Nanobody against the DUF4878 domain-containing protein from Sphingomonas: interface mutants

This site posed two chemical problems side by side. Between its helices and its sheet, the target offered a greasy groove lined by residues such as A39, I55, I59, I67, L71, I129 and M131, with F66 and M70 on a neighboring helical face. Right beside the groove lay polar and charged groups: K74 and K77 on a helix, and D116, T117 and D118 on a strand whose backbone could still form hydrogen bonds. A binder had to bury oily side chains without stranding polar ones. Both the structures and the effects of the changes described here were computed by a structure prediction model, and nothing was measured in the lab.

Target sequence: MGAIAKGTRTMHIRPLVAAAALLALTACGQGPGDAVRAATEAAGRGQAAEALERIDPEIKATAGIFITPMLQDKARKAKAKGGVTSVTVEKIDQTDADHAVVTTVTRFGDGSTQTDTDKVRRVDGKWYITM

The starting binder was a nanobody that leaned mostly on its long third loop, CDR3. W104 filled a pocket around target T40, K74 and T106, S105 and S107 met the D116–D118 strand, and L106 and V108 entered the groove. F32 in CDR1 and L50 in CDR2 covered the helical face. Residues are numbered sequentially along each chain shown, not by an antibody scheme.

Starting nanobody, the first baseline: QVQLQESGGGLVQAGGSLRLSCAASGQTSSIFAMGWFRQAPGKEREFVALIRWSDGSTYYADSVQGRFTISRDNAETTVYLQMNSLKPEDTAVYYCAALGQNSWSLSVSNLYWGQGTQVTVSS

1. The first mutant carried S103G, in CDR3. Its predicted effect was positive, and it became the new baseline. S103 had packed on target Q114 and hydrogen-bonded to it, while its backbone bonded to K74. G103 kept only the backbone bond. The listed contacts therefore did not explain the gain; glycine's greater flexibility may have let the loop settle better.

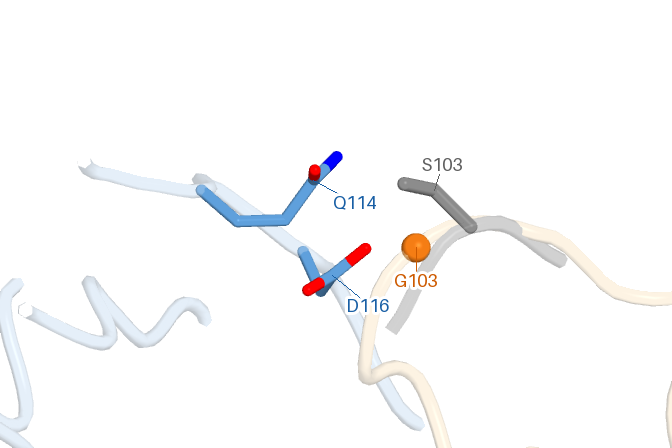
S103G in CDR3, with the old side chain in gray, the new residue in orange and target residues Q114 and D116 in blue. Throughout, dashed lines are the polar contacts of just the one model drawn; only those that persist from model to model count as bonds in the text.

2. The next mutant combined L50F in CDR2 with A98D and L111K in CDR3. Together they were predicted to be severely damaging, and the baseline stayed as it was. L50 had packed on target I65 and F66, A98 had sat at the edge of F66, and L111 had lightly touched A63, F66 and M131. The model could not place the mutant reliably, so no new contacts could be read. Setting an acid and a lysine against such an oily surface probably hurt, but the three changes were not separated.

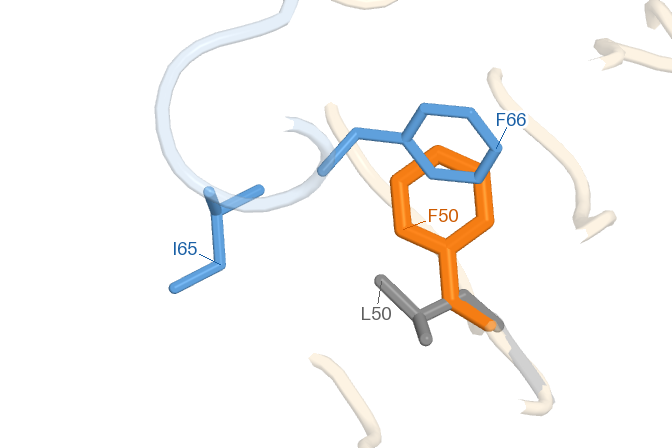
L50F in CDR2, laid onto the earlier design's pose, with target residues I65 and F66.

3. Three neighboring CDR3 changes came together here: W104F, L106I and S107N. This mutant ranked far higher than the baseline and replaced it. F104 stayed in the pocket of target T40, G44, K74, A78 and T106, added V84, F108 and Q114, and made backbone hydrogen bonds to K74 and D116. I106 still packed on A39, L71 and I129 and also reached A51 and I55. N107 kept its backbone bond to D118, while its side chain bonded to the backbone of T117. A better fit in the pocket and groove, plus the added polar contact, may have contributed, but this mutant could not show which change mattered most.

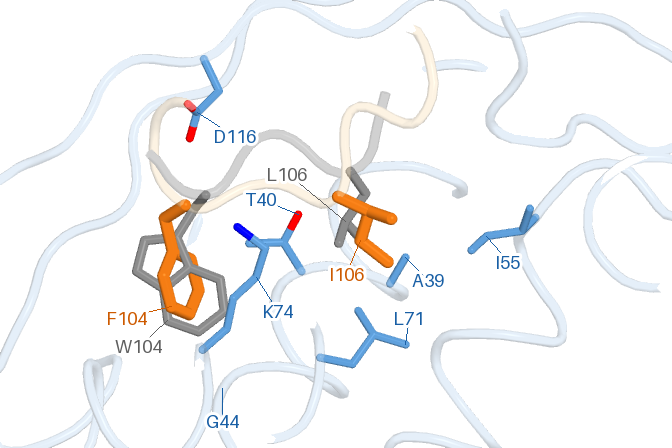
W104F and L106I in CDR3, with target residues A39, T40, G44, I55, L71, K74 and D116.

4. This mutant joined G35S in CDR1 to S105T and L111I in CDR3. It was predicted to destabilize the complex, and the baseline was retained. S35 gained packing on target F66. T105 kept the hydrogen bonds of S105 to K74, D116 and D118 and added packing on V36 and T40. I111 exchanged M131 for I67. Elsewhere, L99 lost I67, Q101 lost M70 and F104 lost G44. Those small losses may have outweighed the new contacts, though the blame could not be assigned to one change.

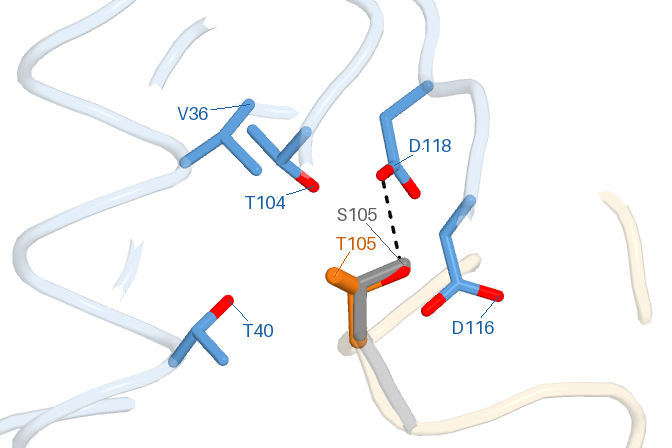
S105T in CDR3, with target residues V36, T40, T104, D116 and D118.

5. N107D, a single change in CDR3, had a negative predicted effect, so the baseline did not move. N107 had bonded through its side chain to the backbone of target T117 and through its own backbone to D118. D107 lost both bonds and placed its negative charge close to that of D118. Repulsion between the two acids was the likely reason.

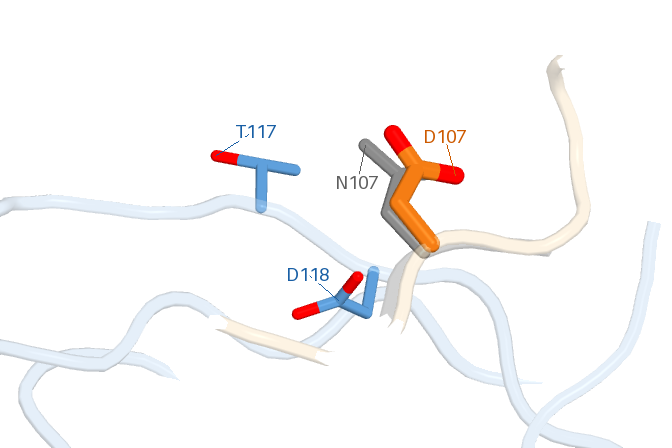
N107D in CDR3, with target residues T117 and D118.

6. G100P altered a CDR3 residue that had only brushed target M70. The mutant ranked far lower, and the baseline was kept. P100 made no lasting contact with the target; nearby, V108 gained I67 while L111 lost F66. So little direct contact was at stake that the harm probably came through the loop itself, since proline restricts the backbone where glycine leaves it free.

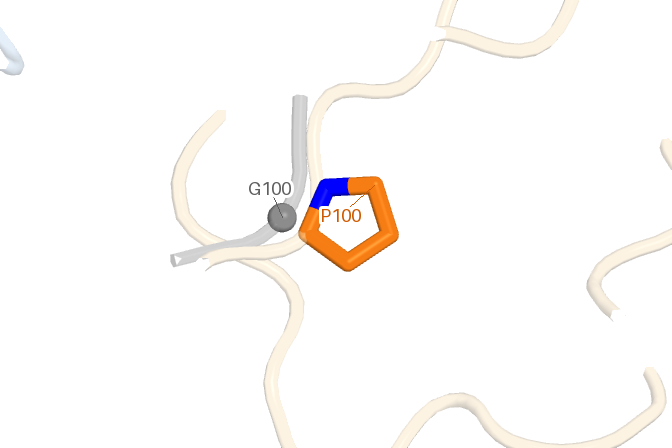
G100P in CDR3, at a position with no target residue close enough to be drawn.

7. V108L enlarged an oily CDR3 side chain in the groove. It was predicted to be advantageous and became the baseline. V108 had packed on target I55, I129 and T130; L108 held all three and also reached I59, I67 and M131. I106 gave up A39 and A51 in exchange. The longer side chain probably filled the groove more fully, which would outweigh that loss.

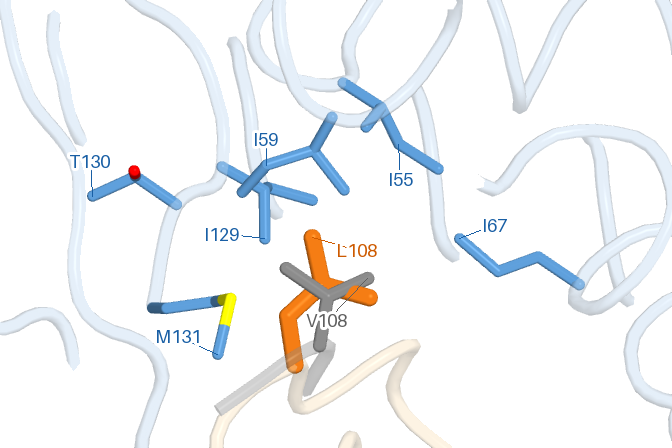
V108L in CDR3, with target residues I55, I59, I67, I129, T130 and M131.

8. Q101G, F104W and I106L were tried together, all in CDR3. The complex was predicted to be strongly destabilized, leaving the baseline unchanged. Q101 had packed on target M70 and hydrogen-bonded to D73 and K77, and G101 kept none of this. W104 stayed in its pocket and added A43, but lost the backbone bonds to K74 and D116. L106 added A39. The lost polar contacts may explain much of the drop, without showing which change caused it.

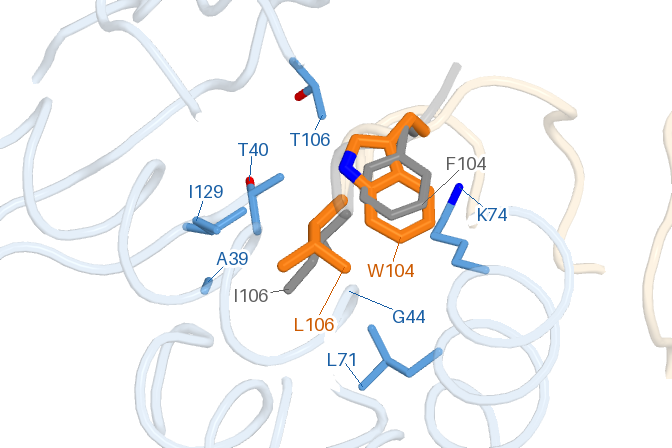
F104W and I106L in CDR3, with target residues A39, T40, G44, L71, K74, T106 and I129.

9. L108W put the largest side chain into the groove. This mutant ranked far below the baseline, which stood. W108 packed on the same target residues as L108: I55, I59, I67, I129, T130 and M131. Around it, L99 lost I67 and W113 lost T62. An unchanged set of neighbors with a much worse prediction suggests that tryptophan was too bulky here and strained its surroundings.

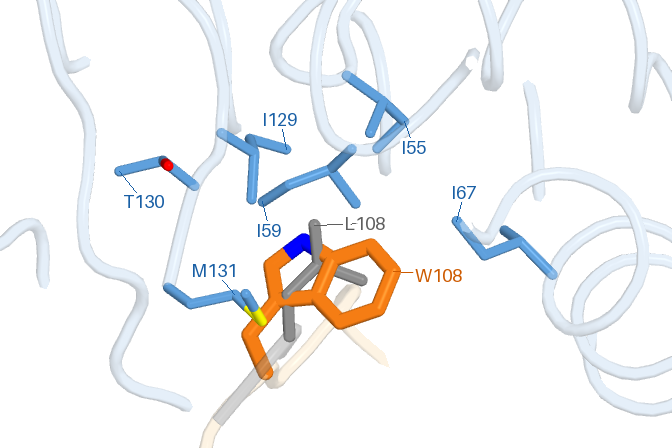
L108W in CDR3, with target residues I55, I59, I67, I129, T130 and M131.

10. F104Y added a hydroxyl to the ring in the CDR3 pocket. The change was predicted to be tolerated, with about the same rank as before, and the baseline was not replaced. Y104 still packed on target T40, K74, V84, T106, F108 and Q114 and kept its backbone bonds to K74 and D116. It lost packing on G44 and A78 but gained a side-chain hydrogen bond to the backbone of K74. The gain and the loss may simply have balanced.

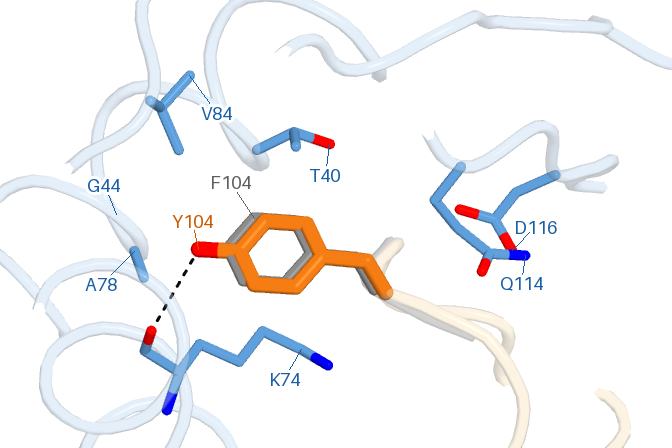
F104Y in CDR3, with target residues T40, G44, K74, A78, V84, Q114 and D116.

11. N107T returned to the strand-facing CDR3 position. It was predicted to be highly damaging, and the baseline remained. In this baseline N107 made only its backbone hydrogen bond to target D118, and T107 kept that bond. The one contact lost elsewhere was R52's closeness to R76, a pairing of like charges whose loss should not hurt. The contacts therefore left the size of the drop unexplained.

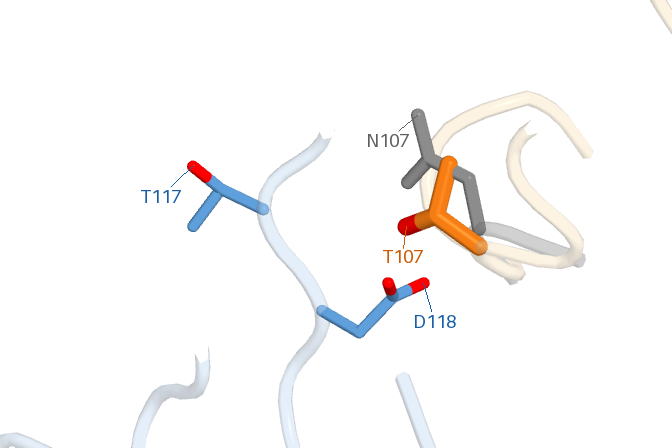
N107T in CDR3, with target residues T117 and D118.

12. I106L, now tried alone, left the predicted ranking essentially unchanged, and the baseline was kept. I106 had packed on target I55, L71 and I129; L106 held all three and added A39. The two side chains are equally oily and similar in size, which probably explains why the groove accepted either.

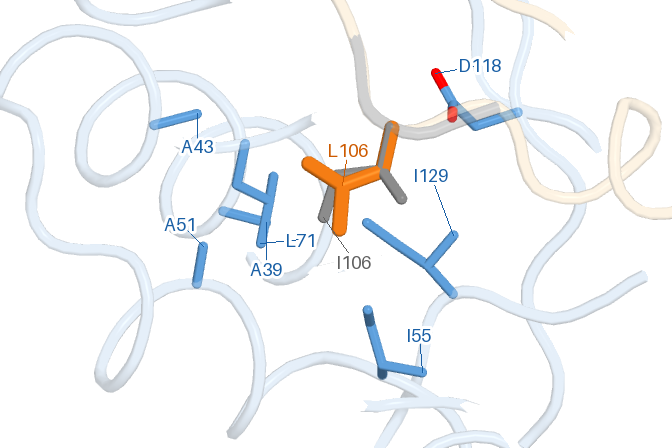
I106L in CDR3, with target residues A39, A43, A51, I55, L71, D118 and I129.

13. S105A removed a single hydroxyl from CDR3. The mutant ranked lower than the baseline, which was retained. A105 kept the backbone hydrogen bonds to target K74 and D116 and the packing on D116, but the side-chain bond to D118 was gone. I106 gained A39 without making up the difference. Losing that polar partner for D118 was the likely cause.

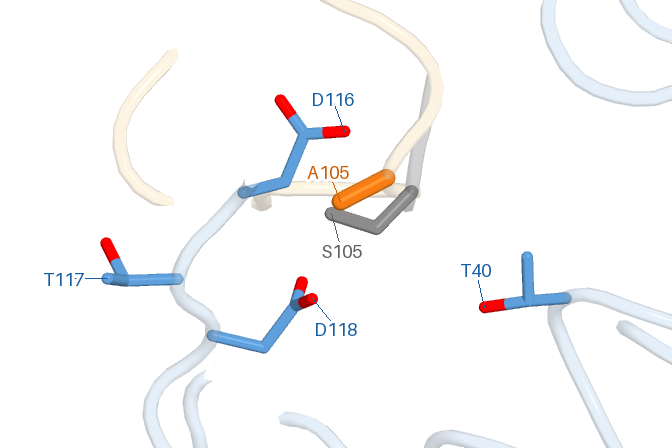
S105A in CDR3, with target residues T40, D116, T117 and D118.

14. N102V, I106A and L108F were combined in CDR3. Their joint predicted effect was strongly negative, and the baseline held. V102 stayed at the edge of target D116, as N102 had. A106 lost I55, L71 and I129, keeping only packing on A39 and a backbone hydrogen bond to T40. F108 kept every contact of L108 and added M70. The shrunken side chain at 106 probably left part of the groove poorly filled, though the other two changes may have added to the harm.

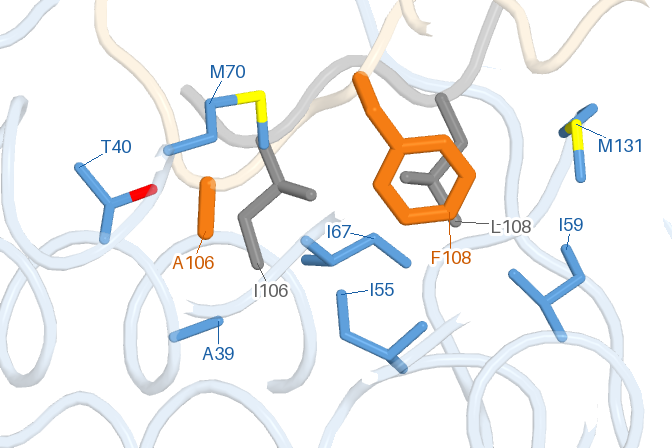
L108F and I106A in CDR3, with target residues A39, T40, I55, I59, I67, M70 and M131.

15. G103D placed an acid at the glycine in CDR3. It was predicted to destabilize the complex severely, so the baseline stayed. G103 had lightly touched target K74, Q114 and D116. D103 made backbone hydrogen bonds to K74 and K77, but neighboring F104 lost its own backbone bonds to K74 and D116 and its packing on Q114, gaining only a backbone bond to Q114. A new negative charge near D116 may have disturbed this stretch of the loop.

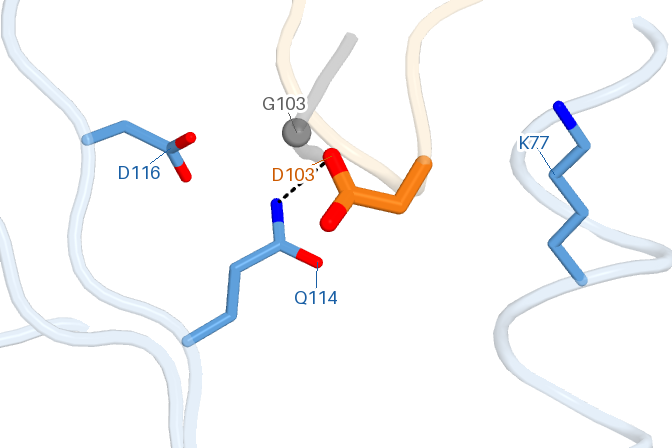
G103D in CDR3, with target residues K77, Q114 and D116.

16. G100R put a long, positively charged side chain at another CDR3 glycine. Its predicted effect was positive, and it became the baseline. R100 only grazed target M70, just as G100 had, and L99 lost its packing on I67. Nothing in the contacts accounted for the improvement.

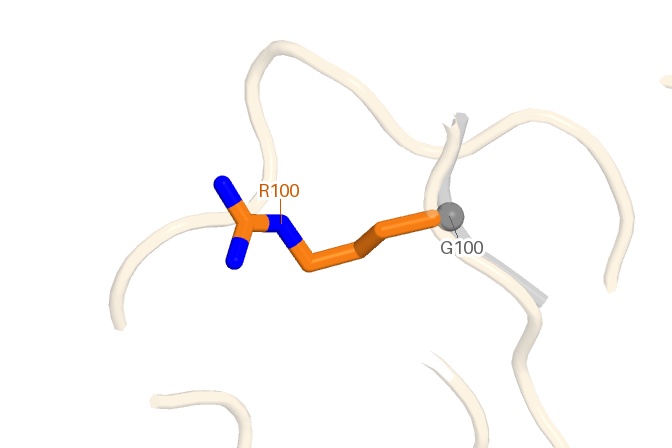
G100R in CDR3, at a position with no target residue close enough to be drawn.

17. F104W, S105G and I106P changed three consecutive CDR3 residues. The mutant ranked far lower, and the baseline was left in place. W104 kept the packing of F104 and the backbone bond to target D116 but lost the one to K74. G105 kept only a backbone bond to K74, giving up D116 and D118. P106 held I55 and I129 but lost L71. The lost hydrogen bonds probably mattered, but the shares of the three changes stayed unknown.

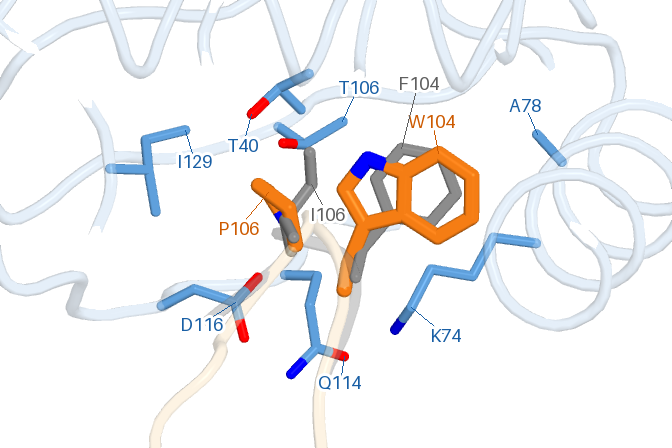
F104W and I106P in CDR3, with target residues T40, K74, A78, T106, Q114, D116 and I129.

18. F32V trimmed an aromatic residue in CDR1. It was predicted to be damaging, and the baseline did not change. F32 had packed on target P69, M70 and D73, while V32 only skimmed M70. Q101 also exchanged its hydrogen bond to D73 for one to K74. The smaller side chain, without an aromatic ring, probably covered too little of this helical face.

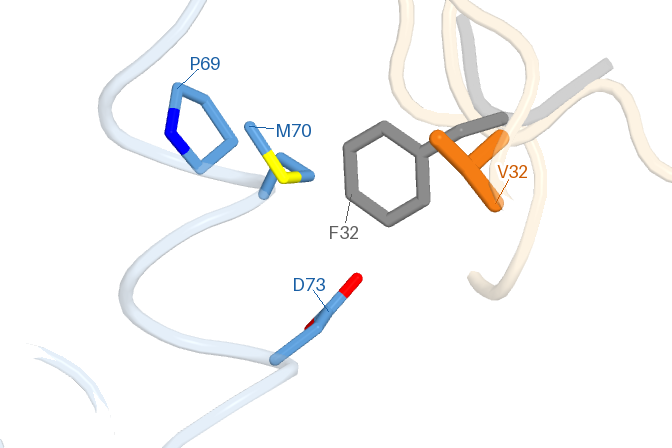
F32V in CDR1, with target residues P69, M70 and D73.

The overall best was therefore the G100R mutant, which also carried S103G, W104F, L106I, S107N and V108L. It was predicted to rank far higher than the starting nanobody.

Final nanobody: QVQLQESGGGLVQAGGSLRLSCAASGQTSSIFAMGWFRQAPGKEREFVALIRWSDGSTYYADSVQGRFTISRDNAETTVYLQMNSLKPEDTAVYYCAALRQNGFSINLSNLYWGQGTQVTVSS

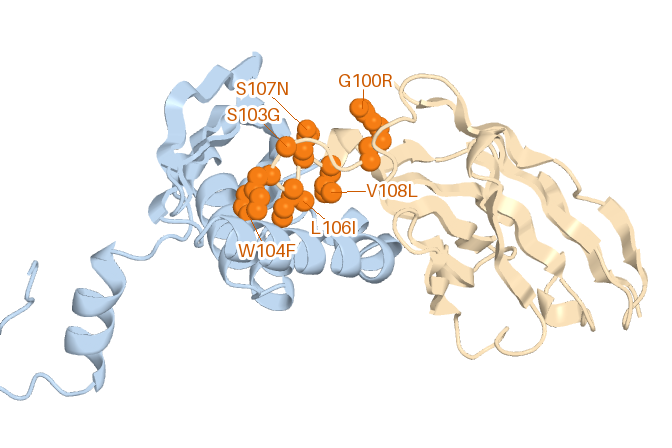
The whole final complex, with the target in pale blue, the nanobody in pale orange and the side chains that differ from the start as orange spheres.

What this target wanted from a binder, as far as the predictions went, was a well-filled groove next to a carefully matched polar strand. At 108 they favored leucine: valine reached less of the groove, tryptophan alone was far worse, and phenylalanine failed in company with other changes. At 106, isoleucine and leucine were interchangeable, while alanine and proline appeared only in failed combinations. The pocket at 104 accepted phenylalanine or tyrosine. Tryptophan was present in the weaker start and in two failed combinations, so the case against it was suggestive, not isolated.

Facing the strand, the predictions favored serine at 105, whose side chain bonded to D118; alanine alone ranked lower. At 107 they favored asparagine over aspartate or threonine, and acids near D116 and D118 were best avoided. Glycine suited 103, where aspartate was far worse. At 100, arginine was favored and proline strongly disfavored, though the arginine result lacked a contact-based reason. On the helical face, phenylalanine at 32 was favored over valine to cover P69 and M70. Charges beside F66, at 98 and 111, looked risky, but were tested only together.